User: The target is a polymerase nucleotidyl transferase domain-containing protein from Bacillota.

Target sequence: MKREKDLVEFYAQKYPFTFVDSDGINHEGLLRRRERAWKLAKEAALLLKKRYGAKKVVVFGSLVHNLWFTMSSDVDLAAWGIPDDCFYAAAGEITEMNEEFNVDLVDGEKCPPFLRKAIKEGIEA

Starting minibinder: SEDEEDKAFFRFLVRELFGAPLFESAAGEISEYQLFKVLNAPPEDREVIIRRLLAVYLEVAAQQ

Predicted complex (target, then binder):
Amino acid sequence: MKREKDLVEFYAQKYPFTFVDSDGINHEGLLRRRERAWKLAKEAALLLKKRYGAKKVVVFGSLVHNLWFTMSSDVDLAAWGIPDDCFYAAAGEITEMNEEFNVDLVDGEKCPPFLRKAIKEGIEA
Amino acid sequence: SEDEEDKAFFRFLVRELFGAPLFESAAGEISEYQLFKVLNAPPEDREVIIRRLLAVYLEVAAQQ
Repeated sequence: MKREKDLVEFYAQKYPFTFVDSDGINHEGLLRRRERAWKLAKEAALLLKKRYGAKKVVVFGSLVHNLWFTMSSDVDLAAWGIPDDCFYAAAGEITEMNEEFNVDLVDGEKCPPFLRKAIKEGIEA
Repeated sequence: SEDEEDKAFFRFLVRELFGAPLFESAAGEISEYQLFKVLNAPPEDREVIIRRLLAVYLEVAAQQ
């Protein structure tokens, strides 16, 4: 549509040079942040398995999709097998492992339906 | 508002690059989660996503 093409033109003018010069430092910072996020996710998965009885942990969300990963992205984990009476303790402990990331722990067995596809597309850690 | 216009443009880009409208797609379960995260993200992170999607959109258009 001509109307939508006008919006594309408007936004292309609004963000000039963003894709040419400025992404170098921001791109490197995002890569290093993503690496730190993955390191945390793997350490959290190990802790959940060893200390809280998790049988399976899946990393999902923007961390598994580079296009969506930003400087404010969370670390999203789904876990199976953690007893209900210590689930919040587990979530608290993995959050306290770091100061940089919000960690969102979801019960993989009891998760809301709208998360099932995202978790299915995740990466087991 | 300008923020609401950015959100609308984001939805337009997703529709053009990934197919069916966001609210109609059954595959939208992952798209709904990702869209929810972007739509509730700080504006500066939403701008980053828009820039990335716009760059892809313009590359596809240039190849047409």

All structures and binding effects here are computed predictions, not measurements.

For the first trial, characterise the binding outcome of S to R at binder position 25.

Reply: Greatly improved predicted binding, so this becomes the working design. S25, in helix 2, has no steady contact, and arginine only grazes target H65. The benefit may be indirect: binder A27 now rests against target W68, and binder A27 and E29 gain backbone hydrogen bonds to target W68 and E121, respectively. Binder F18 leaves W68.

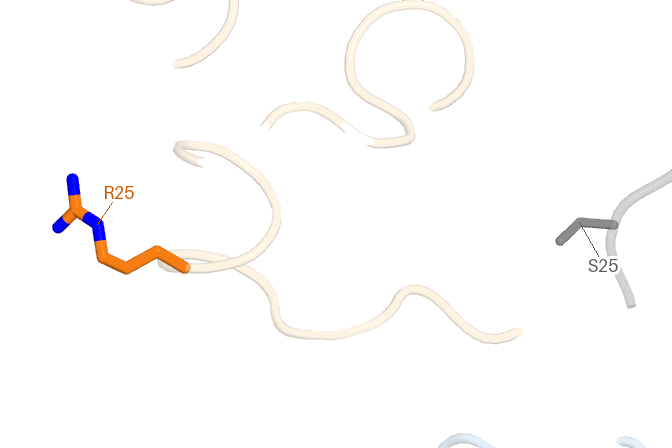
S to R at position 25, with the old binder laid onto the new pose, the old side chain gray and the new orange; target residues, blue in close-ups, are too distant to appear. The close-ups each come from a single predicted structure, whose polar contacts are dashed; the text follows the consensus of the predictions, so the two can differ.

User: Do G to L at position 28, E to R at 32 and L to V at 53 reduce affinity?

Reply: Yes, predicted affinity falls sharply. No reliable pose emerges. Beforehand, binder G28 and E32 only skim the target, while L53 meets target L67. Lost loop flexibility or hydrophobic packing could be responsible.

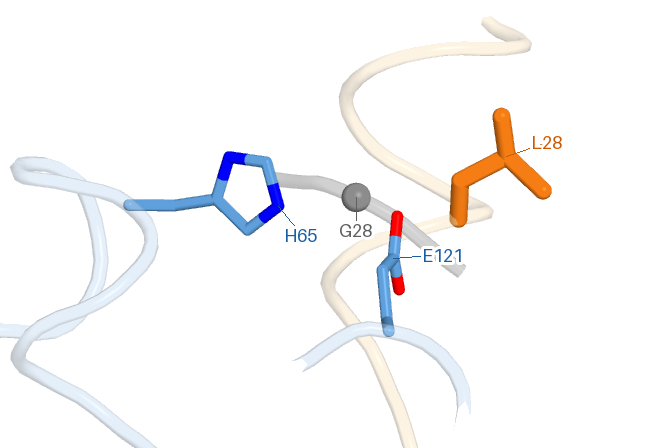
G to L at position 28, laid onto the earlier pose, with target H65 and E121.

User: What happens with E to F at position 5, S to V at 31 and K to R at 37?

Reply: Binding likely drops steeply. The binder cannot be placed with confidence. In the working design, E5 makes a backbone hydrogen bond to target Y11, S31 touches target K117, and K37 forms salt bridges with target D74 and D104. Arginine keeps that charge, but no mutation can be singled out.

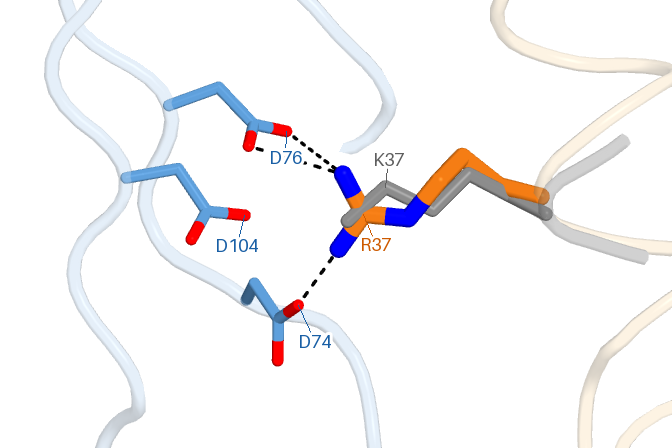
K to R at position 37, with target D74, D76 and D104.

User: Characterise the outcome of I to T at position 49 with L to W at 53.

Reply: Severely impaired predicted binding, without a dependable pose. In helix 4, I49 lies against target W68 and T70, and L53 against target L67. Polar threonine and bulky tryptophan may together fit this largely hydrophobic patch poorly.

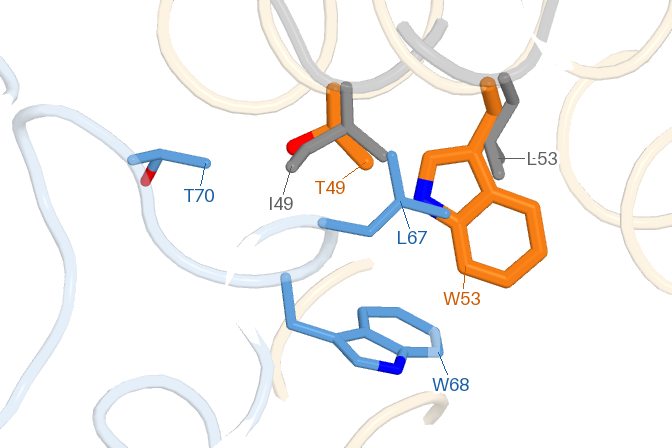
I to T at position 49 and L to W at 53, with target L67, W68 and T70.

User: Do Y to I at position 33 and D to Y at 45 reduce affinity?

Reply: Yes, modelled affinity falls greatly, and the pose becomes uncertain. Binder Y33 nestles among target F60, F114, L115 and A118 and hydrogen-bonds to D76. Binder D45 hydrogen-bonds to target T70 and S72. The mutations remove the aromatic ring and polar groups behind those interactions.

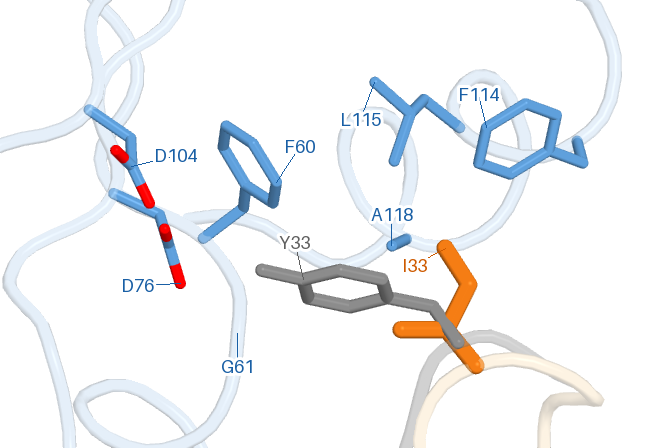
Y to I at position 33, with target F60, G61, D76, D104, F114, L115 and A118.

User: What happens with I to A at position 30, S to P at 31 and V to A at 38?

Reply: Binding likely goes up, and all three join the working design. Binder residue 30 shifts from target W68 to K117 and gains a backbone hydrogen bond to E121, while residue 31 leaves K117. Binder A38 keeps contact with target W68, joined by binder L35. The loop may settle more favorably, though credit belongs to the set.

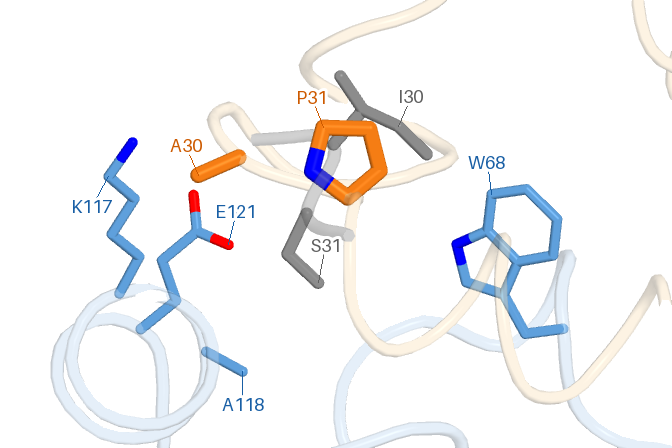
I to A at position 30 and S to P at 31, with target W68, K117, A118 and E121.

User: Characterise the outcome of A to N at position 27 with E to Y at 32.

Reply: Strongly impaired predicted binding. Binder N27 still touches and hydrogen-bonds to target W68 and adds L67, while Y32 finds no steady partner. Binder Q34 loses target G61, and binder L35 loses W68. These mixed changes do not explain so large a drop.

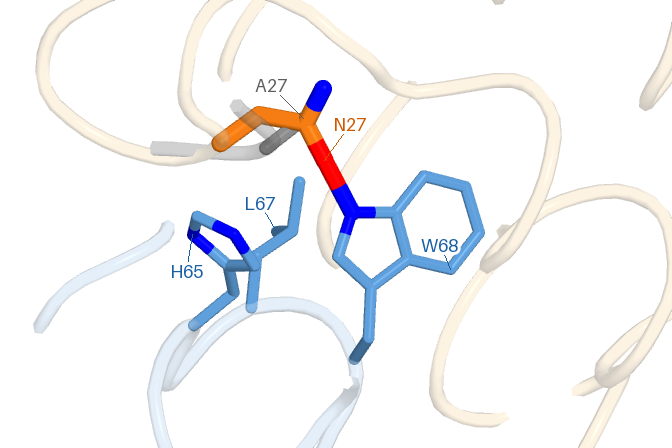
A to N at position 27, with target H65, L67 and W68.

User: Does Q to E at position 34 reduce affinity?

Reply: No, predicted affinity stays about level, and the working design keeps Q34. Glutamate retains target G61 and W68 and adds a hydrogen bond to the S62 backbone, but repulsion from nearby target D76 may cancel the gain.

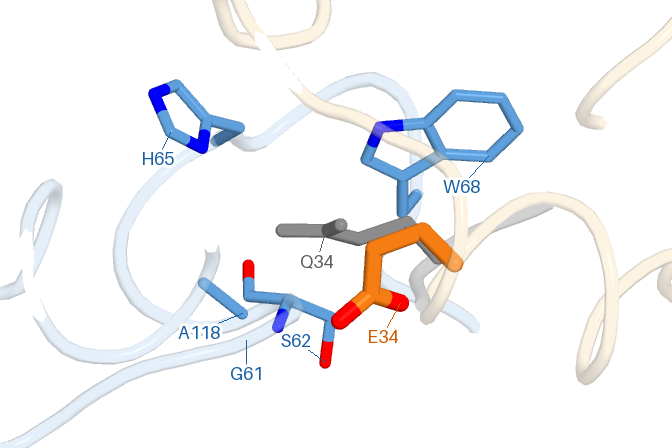
Q to E at position 34, with target G61, S62, H65, W68 and A118.

User: What happens with Y to I at position 33 and R to Y at 52?

Reply: Binding likely falls a long way, leaving no trustworthy pose. Binder R52 hydrogen-bonds to the target backbone at I25, N66, L67 and F69, a network tyrosine is unlikely to reproduce. Binder Y33 is also removed, so blame cannot be divided.

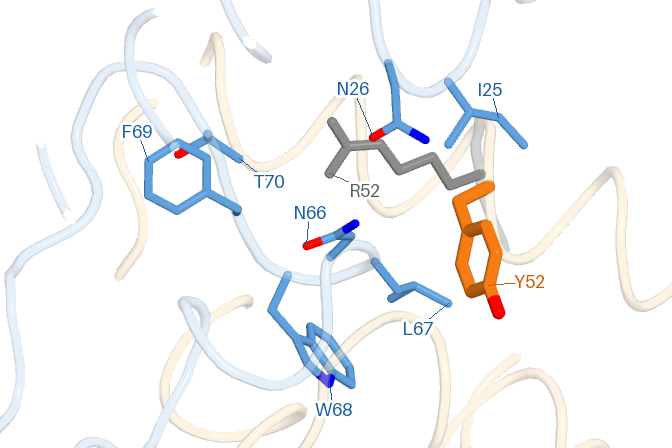
R to Y at position 52, laid onto the earlier pose, with target I25, N26, N66, L67, W68, F69 and T70.

User: Characterise the outcome of A to Q at position 27 with Y to L at 33.

Reply: Greatly impaired binding is predicted. Binder Q27 touches target L67 and W68 but loses alanine's backbone hydrogen bond. Binder L33 retains only target F60 and L115 and cannot hydrogen-bond to D76, suggesting that hydrophobicity alone may not satisfy this pocket.

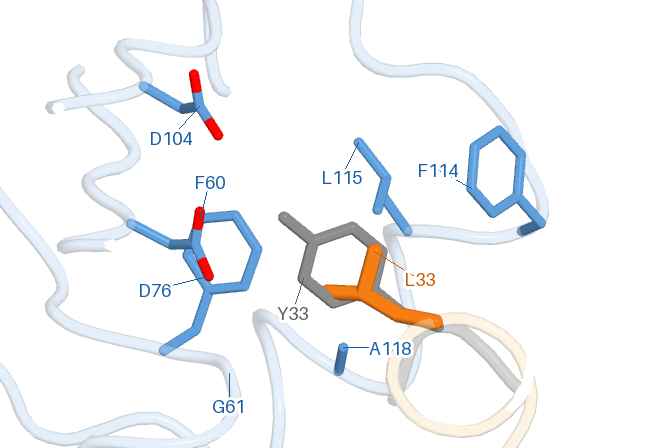
Y to L at position 33, with target F60, G61, D76, D104, F114, L115 and A118.

User: Does F to K at position 12 reduce affinity?

Reply: No, computed affinity is about the same, and F12 stays. Lysine gives up phenylalanine's contacts with target E4 and V8. Gains elsewhere in helix 1, including a salt bridge from binder E2 to target K14, may compensate.

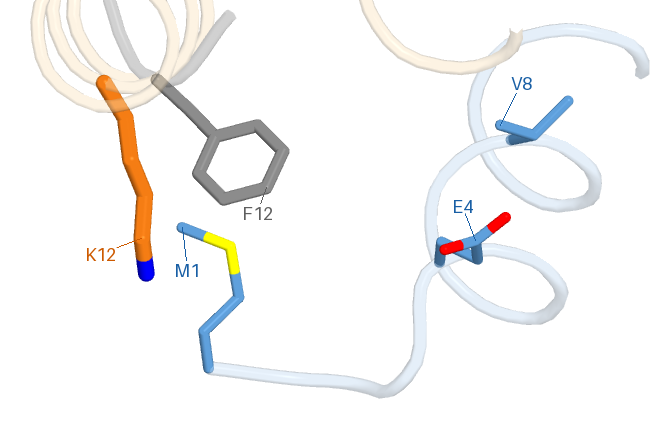
F to K at position 12, with target M1, E4 and V8.

User: What happens with R to V at position 15 and Y to R at 33?

Reply: Binding likely goes down sharply. Binder R15's salt bridge to target E4 disappears along with Y33's pocket contacts, and neither replacement engages steadily. Charged arginine probably suits the mostly hydrophobic pocket poorly, despite target D76.

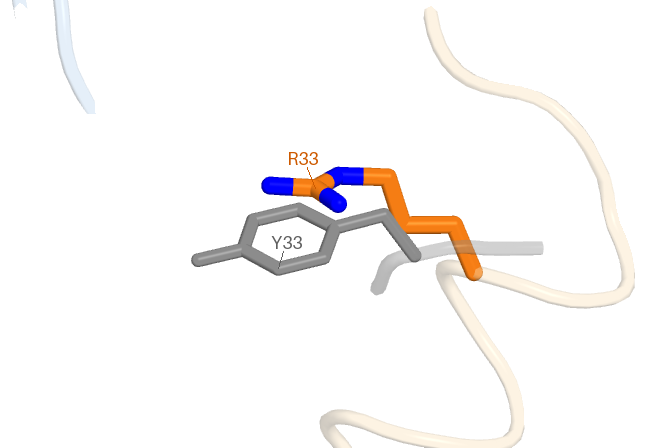
Y to R at position 33, with the old binder laid onto the new pose and no target residue near enough to draw.

User: Characterise the outcome of K to L at position 37 with L to G at 54.

Reply: Heavily impaired predicted binding. Binder L37 cannot form lysine's salt bridges to target D74, D76 and D104. Binder G54 loses leucine's contact with target Y11 and may also loosen helix 4.

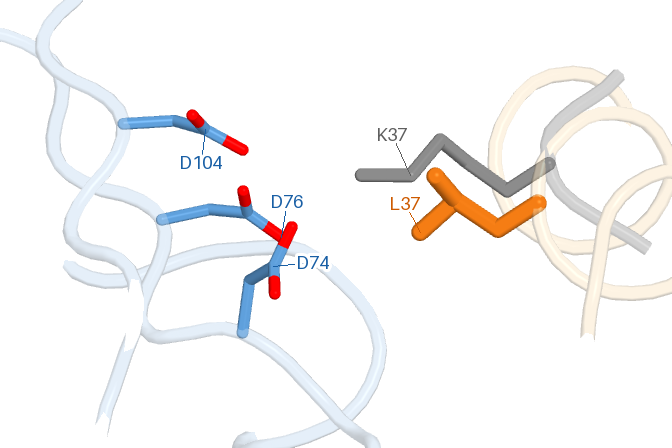
K to L at position 37, with target D74, D76 and D104.

User: Does Q to L at position 34 reduce affinity?

Reply: Yes, it is predicted to. Leucine keeps target G61 and W68 and adds S62 and H65, but binder Y33 loses G61 and binder L35 loses W68. A nonpolar side chain may suit this partly polar spot poorly, even while touching more of it.

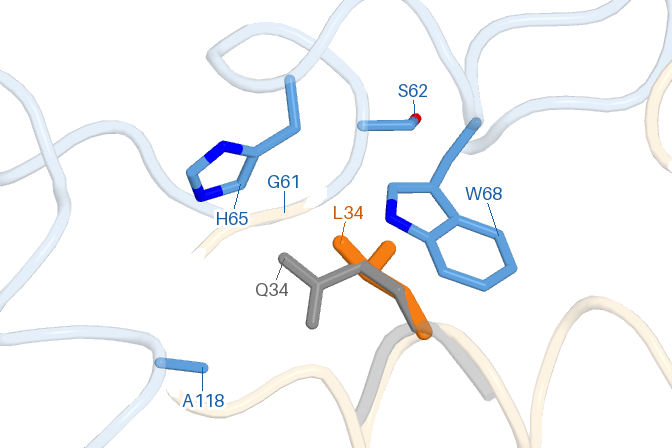
Q to L at position 34, with target G61, S62, H65, W68 and A118.

User: What happens with F to L at position 10 and E to R at 47?

Reply: Binding likely goes up, and both enter the working design. Binder L10 gives up phenylalanine's contact with target W68, while R47 lies against target Y15 as glutamate does. Binder E2 gains a salt bridge to target K14, and binder D6 a hydrogen bond to Y15. Those gains also appear without benefit in the position 12 trial, so the contacts do not fully explain the improvement.

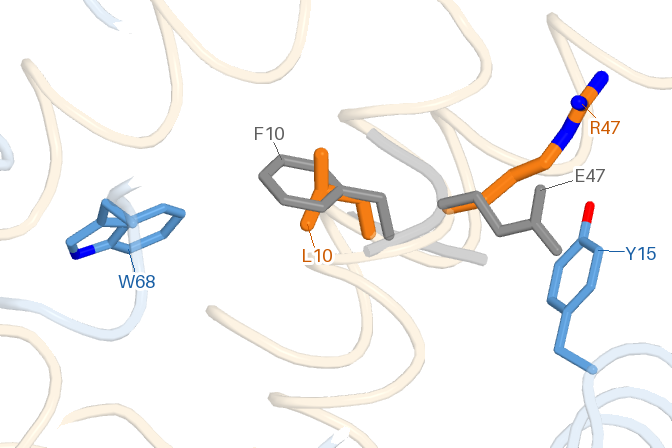
E to R at position 47 and F to L at 10, with target Y15 and W68.

User: Characterise the outcome of A to D at position 27, D to E at 45 and I to M at 49.

Reply: Severely impaired modelled binding, with no reliable placement. The original residues all meet the target stretch from L67 to S72. Each replacement is longer, so crowding is plausible.

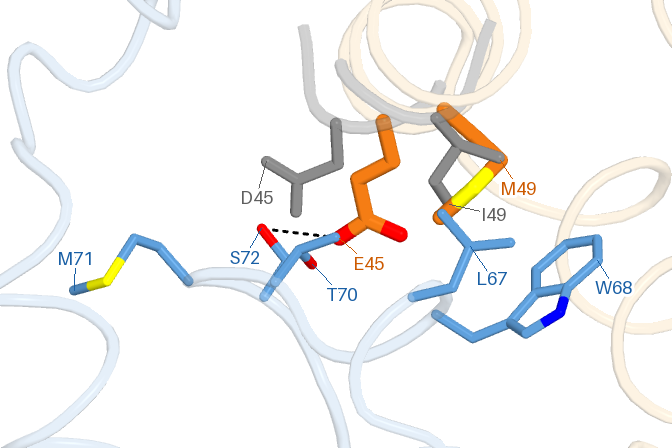
D to E at position 45 and I to M at 49, with target L67, W68, T70, M71 and S72.

User: Do F to R at position 18, E to G at 29 and Q to G at 34 reduce affinity?

Reply: No, expected affinity holds about steady, and the working design is unchanged. Binder residue 18 has no lasting contact either way, and G29 keeps the backbone hydrogen bond to target E121 while removing a nearby like charge. Binder G34 sheds most of glutamine's contacts, which appear dispensable or offset here.

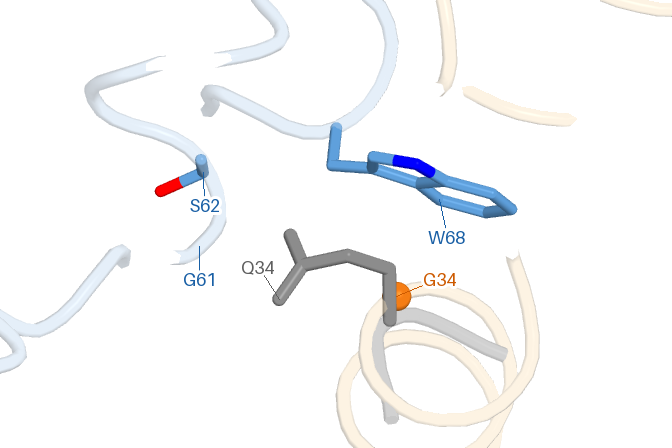
Q to G at position 34, with target G61, S62 and W68.

User: What happens with Q to V at position 34 and L to F at 53?

Reply: Binding likely goes down. Binder V34 keeps target W68 but loses G61 and S62, while binder F53 reaches W68 as well as L67. Neighbors may be displaced: binder A27 stops packing against W68, and binder A30 loses its hydrogen bond to target E121.

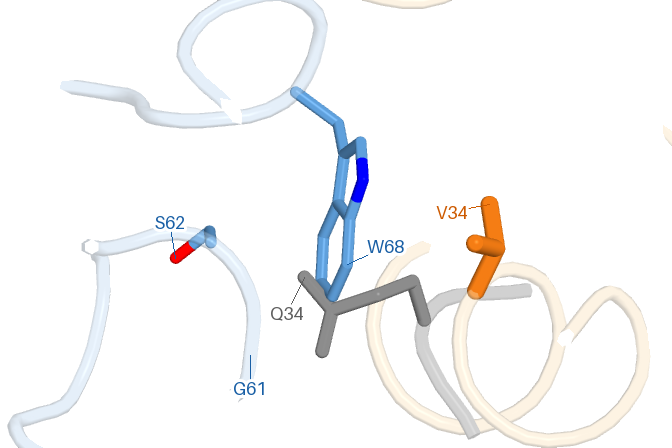
Q to V at position 34, with target G61, S62 and W68.

User: Characterise the outcome of A to I at position 30, D to E at 45 and V to A at 56.

Reply: Greatly impaired predicted binding. Binder I30 loses the hydrogen bond to target E121, binder E45 keeps one to target T70 but none to S72, and binder A56 loses a faint contact with target L67. Binder A26 and A27 also stop packing against L67, suggesting wider disruption.

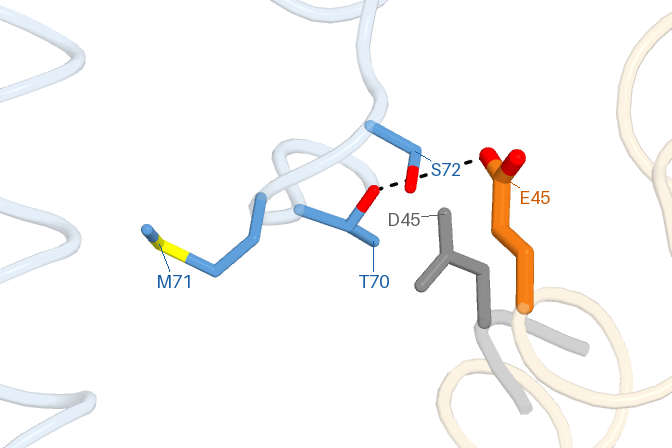
D to E at position 45, with target T70, M71 and S72.

User: Which design comes out best, and what does this target want?

Reply: The best carries L10, R25, A30, P31, A38 and R47. It is predicted to bind far better than the start, with a confidently modelled interface.

Final sequence: SEDEEDKAFLRFLVRELFGAPLFERAAGEAPEYQLFKALNAPPEDRRVIIRRLLAVYLEVAAQQ

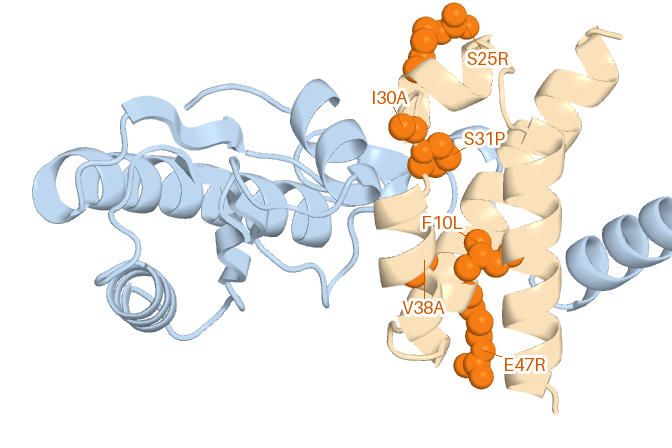
The final complex, with the target pale blue, the binder pale orange and side chains differing from the start as orange spheres.

The predictions favor tyrosine at binder position 33, filling a hydrophobic pocket while bonding to target D76, and lysine at 37, facing target D74, D76 and D104. Along the target's L67 to S72 stretch, they favor a binder with small A27, short acidic D45, aliphatic I49 and L53, and R52 to bond to the backbone. These preferences are inferred from contacts and combined mutations.

Only arginine at binder position 25 shows a predicted gain in isolation; the other retained mutations help as groups. Binder position 12 tolerates lysine, and 34 tolerates glutamate or, in combination, glycine. The predictions argue against leucine or valine at 34, larger residues at 27 or 45, and replacing Y33 or K37.